The binder covers a patch of a DUF1330 domain-containing protein from Mycobacteriaceae where a helical stretch lies beside several strands. Much of this surface is hydrophobic, with acidic side chains among the nonpolar ones.

Target sequence: MTELPDISGALNDFPADAPVQMVNLLKFKEPDGLDSYLQYGAGVAPLLERAGAKVRYGGSMPAVLLGEEAKPWWDVILIVEYPTPAAFLEMVTSEEYAAVHVHRAAALERGELIATSNWPLTA

Starting binder, a nanobody: QVQLQESGGGLVQAGGSLRLSCAVSGSTLNFPREDWYRQAPGKQRELVASLILGKSTNYADSVKGRFTITRDNAKNTVYLQMNSLKPEDTAVYYCHALQLVFASASWVEEYWGQGTQVTVSS

Backbone model:
Amino acid sequence: MTELPDISGALNDFPADAPVQMVNLLKFKEPDGLDSYLQYGAGVAPLLERAGAKVRYGGSMPAVLLGEEAKPWWDVILIVEYPTPAAFLEMVTSEEYAAVHVHRAAALERGELIATSNWPLTA
Amino acid sequence: QVQLQESGGGLVQAGGSLRLSCAVSGSTLNFPREDWYRQAPGKQRELVASLILGKSTNYADSVKGRFTITRDNAKNTVYLQMNSLKPEDTAVYYCHALQLVFASASWVEEYWGQGTQVTVSS
Repeated sequence: MTELPDISGALNDFPADAPVQMVNLLKFKEPDGLDSYLQYGAGVAPLLERAGAKVRYGGSMPAVLLGEEAKPWWDVILIVEYPTPAAFLEMVTSEEYAAVHVHRAAALERGELIATSNWPLTA
Repeated sequence: QVQLQESGGGLVQAGGSLRLSCAVSGSTLNFPREDWYRQAPGKQRELVASLILGKSTNYADSVKGRFTITRDNAKNTVYLQMNSLKPEDTAVYYCHALQLVFASASWVEEYWGQGTQVTVSS
């Protein structure tokens, strides 16, 4: 994991004892990017489990119904919940994660990782 | 339950064409990757064509320019158009789909059809 911004500083305003939801917006390189991302997925799955993380939503093939762009720039959205910001930081700064992150980097033409806090909604 | 069923195989003379179909039942969701594989007698199963995220395609070198993978969303069916067939294309052809599943240590589930025989005579 090279040339990352200060992720720790960005997370200081998030509640330390509450879950954080990470929004991944992903555009894959053609044609092999999805396969590379699946390789990352196989490698990162045990790290996610160890961190207590859960994939809460995955969506693909988006269409813009209202907006300024004719189509979304991304192919896939993944929302991954970590039990705390510290759990996320421990995972992404580990050497085990760095070893698999190369496959994520190779997979993506463009990606954004956006931290959010839960906004409780009722049915 | 997701099921894949191939059809369209048969006997054809070299230089001819066939169109294979893979009907998908038990799901109306688009699969992130849908493929055709083939297995000739005495050989390992090999990837022939892939349709990725409903847009991008990839082909084995041996079939580039001759085979085309497409999808008809209304019929929930994947096709392999095979043109300029050669005797070395003789094989059982298998439909394959890959679904992303995040509920387990594996992020993928794979589905396979039963296969359809294609025989190309010289």

Numbering is sequential along each chain and follows no antibody scheme. All structures and binding effects here are computed rather than measured, and may be mistaken.

At the start, the binder's CDR1 offers Arg33 to target Asp35, while Ile52 and Leu53 of CDR2 meet target Leu34. In CDR3, Leu100 and Val108 rest on target Leu38, Phe102 reaches the strands, and Trp107 lies along the helical stretch. Each mutant is made from, and compared with, the best design so far, called the parent.

Is F102I with W107Y harmful or helpful? Very harmful, the prediction says. In the parent, Phe102 contacts target Val55 and Leu78, and Trp107 covers target Tyr37, Gly41, Val44, Ala45 and Leu48. The mutant cannot be placed reliably. Smaller side chains probably leave this nonpolar surface underfilled, though the two edits cannot be judged separately.

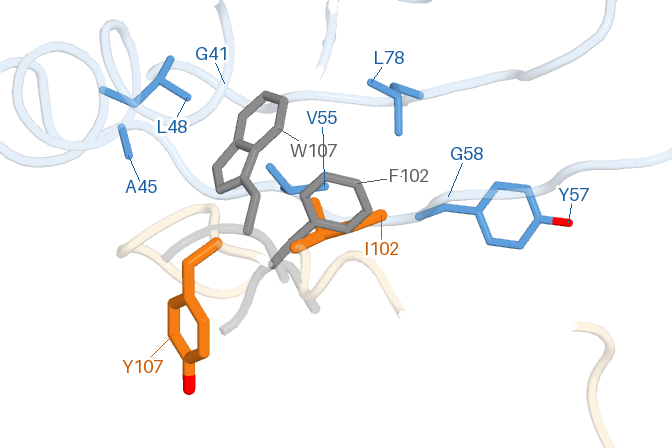
W107Y and F102I, laid onto the parent's pose near target Gly41, Ala45, Leu48, Val55 and Leu78, with old side chains gray, new ones orange and target residues blue. These views use one predicted model apiece and draw its polar contacts as dashes; the discussion ignores those that don't recur across predictions.

Do F31V and F102P make this a better binder? No, a worse one is predicted, and its position is uncertain. The parent's Phe31, in CDR1, only grazes target Met61. Proline at binder position 102 removes the ring that meets the strands and restricts the CDR3 backbone, either of which could matter.

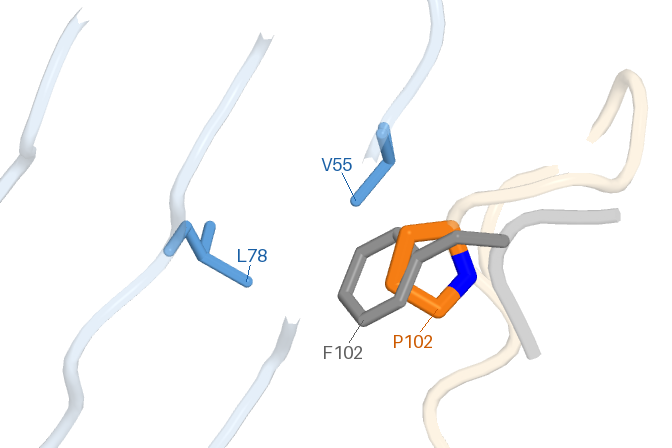
F102P beside target Val55 and Leu78.

Before R33Y and I52V go on the order sheet, do they hurt binding? Yes, predicted binding suffers. Tyrosine cannot reproduce the salt bridge from binder Arg33 to target Asp35, and valine offers less surface than Ile52 does to target Pro31 and Leu34. Both are plausible costs, but there is no dependable structure to confirm them.

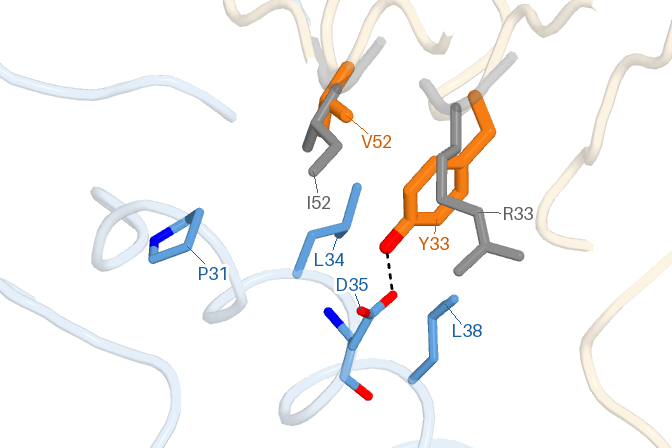
R33Y and I52V near target Pro31, Leu34, Asp35 and Leu38.

Is I52M with A105I harmful or helpful? Severely harmful, as modelled. The parent's Ile52 sits against target Pro31 and Leu34, while Ala105 in CDR3 just brushes target Ala45. A flexible methionine or a bulkier isoleucine might fit poorly, but the mutant has no clear placement and the cause stays open.

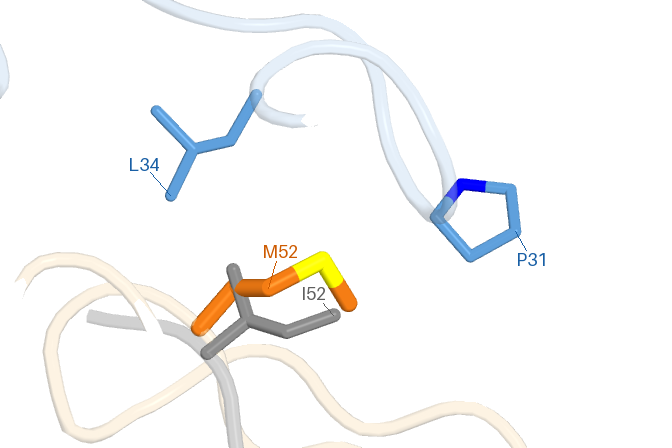
I52M beside target Pro31 and Leu34.

Do R33S and F102Y improve the binder? No, it is predicted to be much worse, with no trustworthy pose. Serine gives up the charge that pairs with target Asp35. Tyrosine adds a hydroxyl to the ring facing target Val55 and Leu78, whose side chains cannot hydrogen bond to it. Either edit could be responsible.

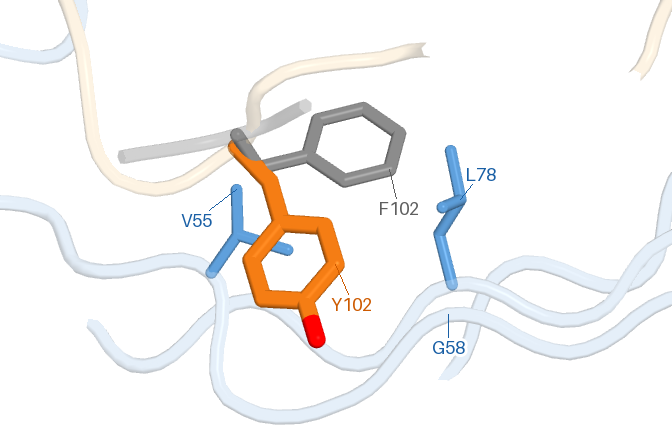
F102Y near target Val55, Gly58 and Leu78.

Would ordering L100F with V108T cost any binding? No, the pair is predicted to help greatly, and this mutant becomes the parent. Where binder Leu100 contacts target Leu38, Phe100 reaches both Leu34 and Leu38. Binder Thr108 keeps only a trace of valine's contact with Leu38. A ring spanning two leucines a helical turn apart is a likely source of the gain, although neither edit is tested alone. Binder Ile52 also slips off target Pro31, and Ser56 lies less closely against target Glu30.

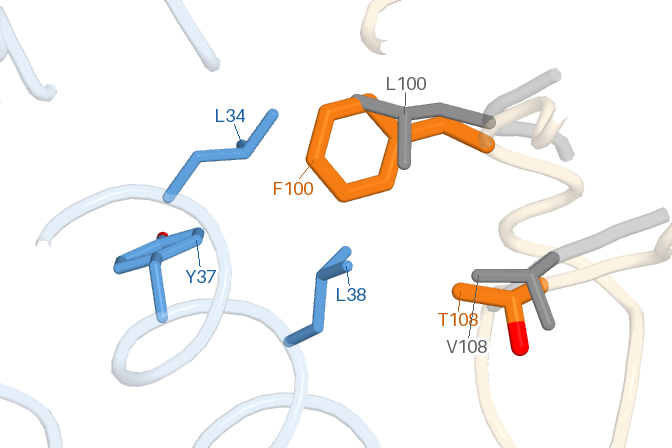
L100F and V108T with target Leu34, Tyr37 and Leu38.

Are P32M, L53I and S56R together harmful or helpful? Very harmful, by prediction. Binder Met32 in CDR1 keeps proline's contact with target Leu34, and Ile53 keeps leucine's with target Phe28, Asp75 and Val76. In CDR2, Arg56 trades a hydrogen bond to target Glu30 for salt bridges to Glu30 and Asp75, while binder Phe100 gains target Tyr37. These contacts look favorable and do not explain the loss.

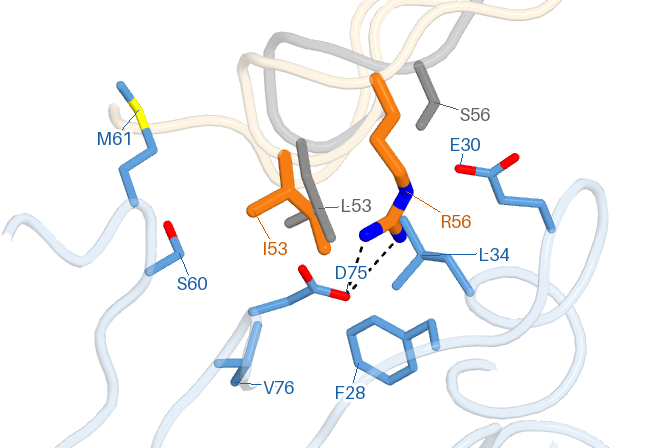
L53I and S56R near target Phe28, Glu30, Asp75 and Val76.

Do N30Y and W107T make a better binder? No, a far worse one is expected, and it finds no reliable position. The parent's Asn30, in CDR1, hardly meets target Met61, whereas Trp107 stretches from target Tyr37 to Leu48. Small, polar threonine probably cannot replace that broad ring, though the tyrosine may contribute too.

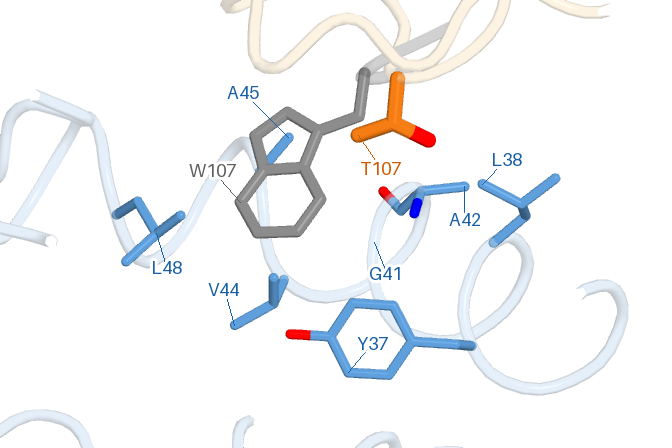
W107T facing target Tyr37, Gly41, Val44, Ala45 and Leu48.

Before K55R and S106K are ordered, do they hurt binding? No, they are predicted to be essentially neutral, and the parent stays. Arg55 in CDR2 preserves the salt bridge to target Asp75 but comes near the positive charges of target Lys27 and Lys71. In CDR3, Lys106 swaps faint contact with target Gly41 and Ala42 for faint contact with Ala45.

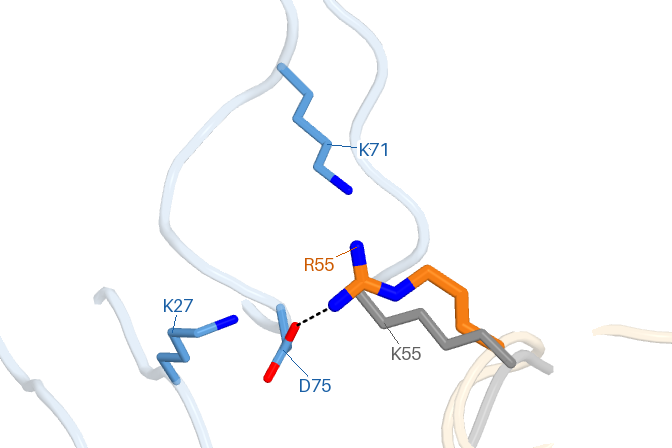
K55R among target Lys27, Lys71 and Asp75.

Is N58F with L98P harmful or helpful? Strongly harmful in the prediction, which yields no convincing complex. In the parent, Asn58 of CDR2 skims target Pro31 and Leu98 of CDR3 leans on target Leu38. Proline lacks a backbone hydrogen bond donor and may distort the base of CDR3, but its effect is not isolated.

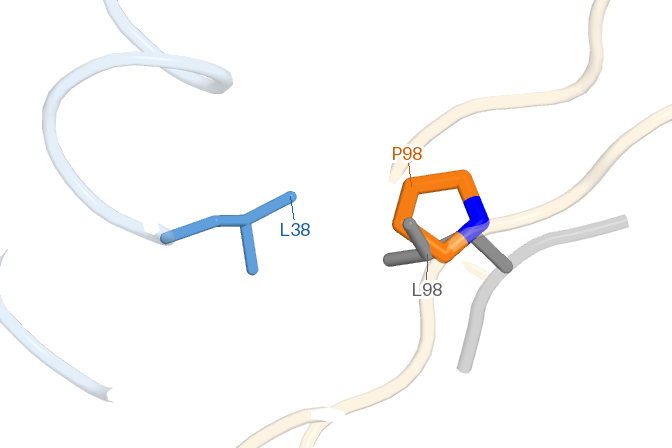
L98P beside target Leu38.

Do F102W and S106V improve the binder? No, computed binding is much worse. Binder Trp102 still meets target Val55 and Leu78, but Val106 loses serine's light touch on target Gly41 and Ala42. The unedited binder Trp107 also loses target Val44, Ala45 and Leu48, suggesting that extra bulk nearby displaces it.

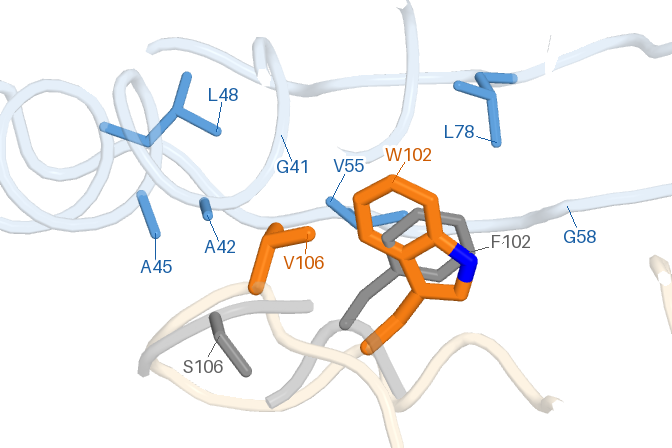
F102W and S106V near target Gly41, Ala42, Val55 and Leu78.

Would ordering L53F with S106T cost any binding? Yes, binding is expected to suffer. Binder Phe53 retains target Phe28, Asp75 and Val76 and adds Leu34 and Ser60, while Thr106 remains as marginal as serine. Binder Thr108 settles onto target Leu38, but Ile52 loses target Leu34. The larger ring may crowd its neighbor away.

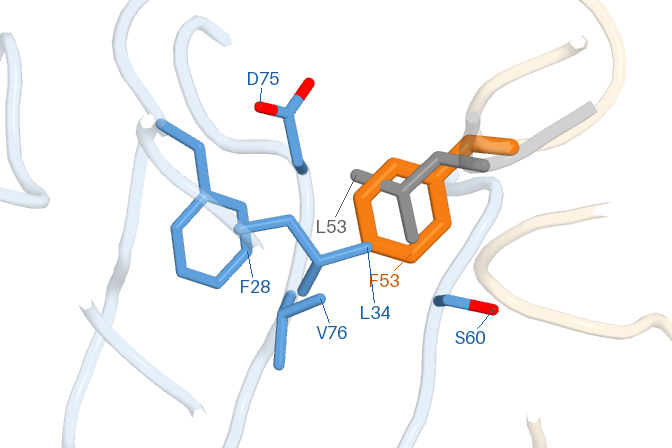
L53F among target Phe28, Leu34, Ser60, Asp75 and Val76.

Is R33K with L98T harmful or helpful? Helpful, according to the prediction, and both edits are carried forward. Binder Lys33 maintains the salt bridge to target Asp35, while Thr98 touches target Leu38 more lightly than leucine does. The contacts do not account for the gain, but they suggest that a large hydrophobic side chain is dispensable at binder position 98.

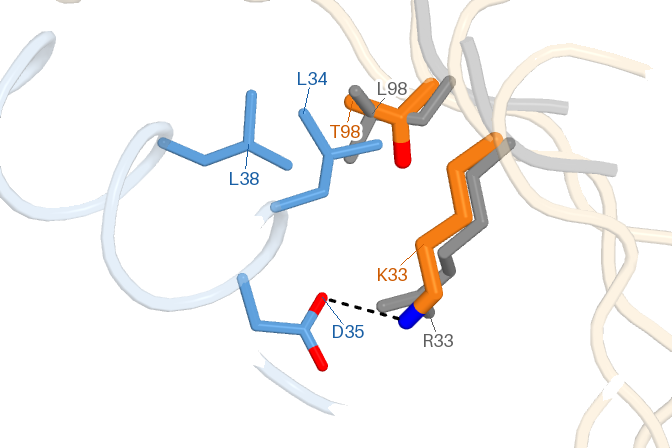
R33K and L98T with target Leu34, Asp35 and Leu38.

Do I52F, G54R and K55R make a better binder? Yes, as modelled they do, and this mutant is the new parent. All three lie in CDR2. Phe52 extends isoleucine's contact with target Leu34 to Pro31, Asp32 and Asp35. Arg54 reaches target Met61, where glycine has no lasting contact, and Arg55 keeps the bridge to target Asp75. Binder Leu53 also gains target Leu34. Broader coverage probably helps, though no single edit can take the credit.

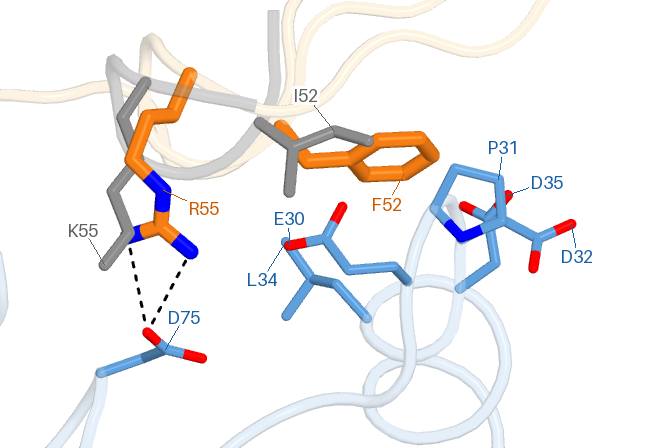
I52F and K55R near target Pro31, Asp32, Leu34, Asp35 and Asp75.

Before L53G, R54Q and S104E go on the order sheet, do they hurt binding? Yes, predicted binding suffers badly, and the pose becomes uncertain. Glycine removes the side chain nestled among target Phe28, Leu34, Asp75 and Val76, and glutamine shortens the one on target Met61. Glu104 adds a charge in CDR3 where serine grazes target Ala45. The missing leucine is a plausible cause, among others.

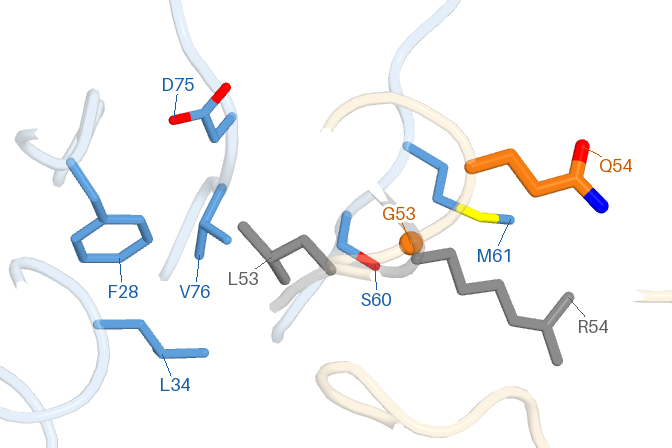
L53G and R54Q near target Phe28, Leu34, Met61, Asp75 and Val76.

Are N30G, R55K and F100M harmful or helpful? Very harmful, the calculation suggests. Binder Gly30 loses faint contacts with target Ser60 and Met61, while Met100 still meets target Leu38, without a ring. Binder Lys55 and Leu53 both part from target Asp75. Since lysine forms that salt bridge in earlier parents, the loss may reflect a shift caused by the combination.

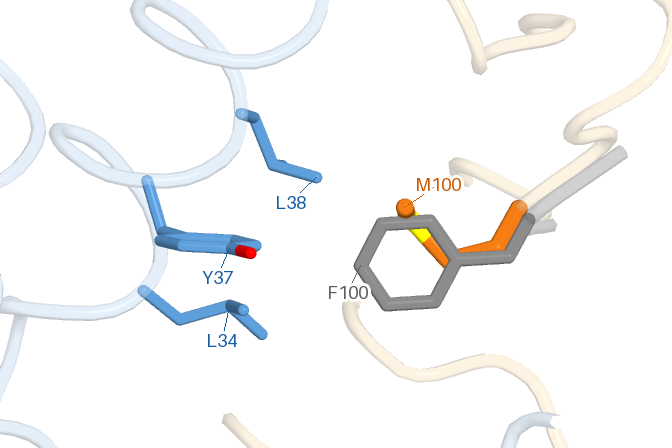
F100M beside target Leu34, Tyr37 and Leu38.

Do F52T and S106F improve the binder? No, it is predicted to be far worse. Binder Thr52 retains only target Leu34. Phe106 leaves serine's place at target Ala42 for Gly41, Val44, Leu48 and Val55, while binder Trp107 loses target Tyr37, Gly41 and Val44. The two rings seem to compete for one surface, and new contacts elsewhere in CDR3 apparently fail to compensate.

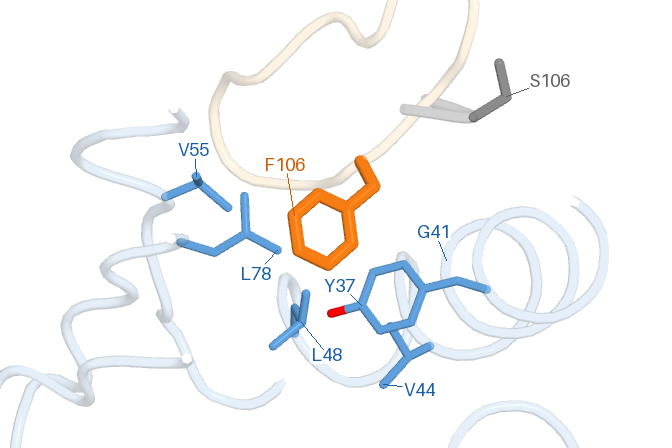
S106F, with the parent laid onto the mutant's pose, near target Tyr37, Gly41, Val44, Leu48 and Val55.

Would ordering N58M with A105L cost any binding? Yes, a great deal, by prediction. Binder Met58 keeps target Pro31 and adds Asp32. Leu105 exchanges alanine's glancing contacts with target Ala42, Ala45 and Pro46 for a place against Glu49. Both edits set nonpolar groups beside acids, which may cost those charges some hydration.

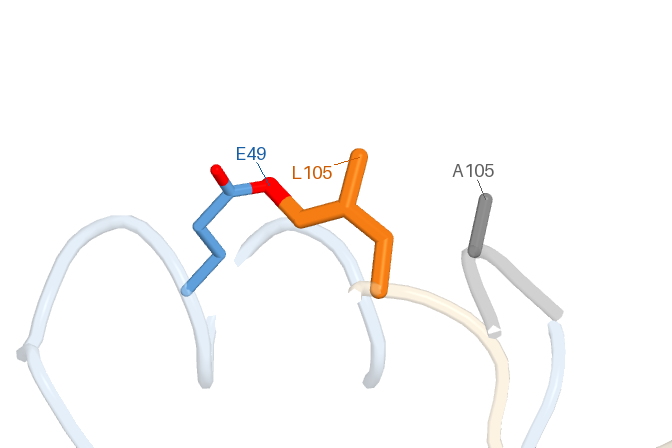
A105L beside target Glu49.

The best design overall carries R33K, I52F, G54R, K55R, L98T, L100F and V108T. It is predicted to bind far better than the starting nanobody, and its interface is modelled with confidence.

Its sequence: QVQLQESGGGLVQAGGSLRLSCAVSGSTLNFPKEDWYRQAPGKQRELVASLFLRRSTNYADSVKGRFTITRDNAKNTVYLQMNSLKPEDTAVYYCHATQFVFASASWTEEYWGQGTQVTVSS

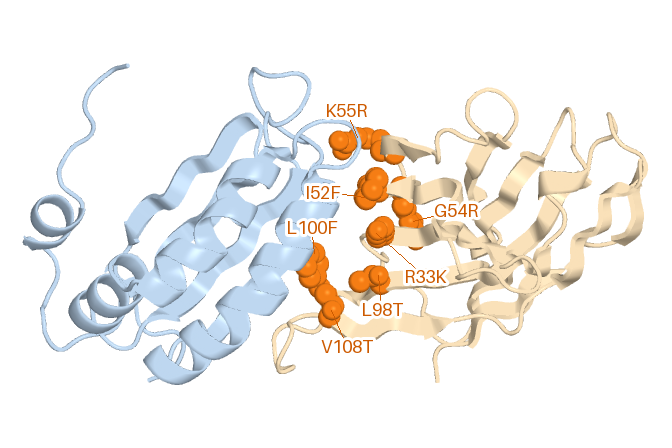
The whole final complex, with the target pale blue, the binder pale orange and side chains that differ from the start as orange spheres.

Against this target, the predictions favor a fitted hydrophobic core flanked by positive charge, though each preference is inferred from edits made in groups. In the binder's CDR3, they favor Trp107 across the helical face and onto the strands, Phe102 on target Val55 and Leu78, and Phe100 on target Leu38. In CDR2, they favor an aromatic Phe52 over target Pro31 to Asp35, Leu53 beside target Phe28, and the long Arg54 on target Met61. Lysine or arginine at binder positions 33 and 55 pairs with target Asp35 and Asp75 respectively, while the small Ser56 hydrogen bonds to target Glu30.

The predictions disfavor replacing binder Leu53, Phe102 or Trp107, removing the charge at 33, putting proline at 98 or 102, and adding hydrophobic bulk at 105 or 106. Extra contacts alone are a poor guide, especially when they come at the expense of binder Trp107's hold on the helical face.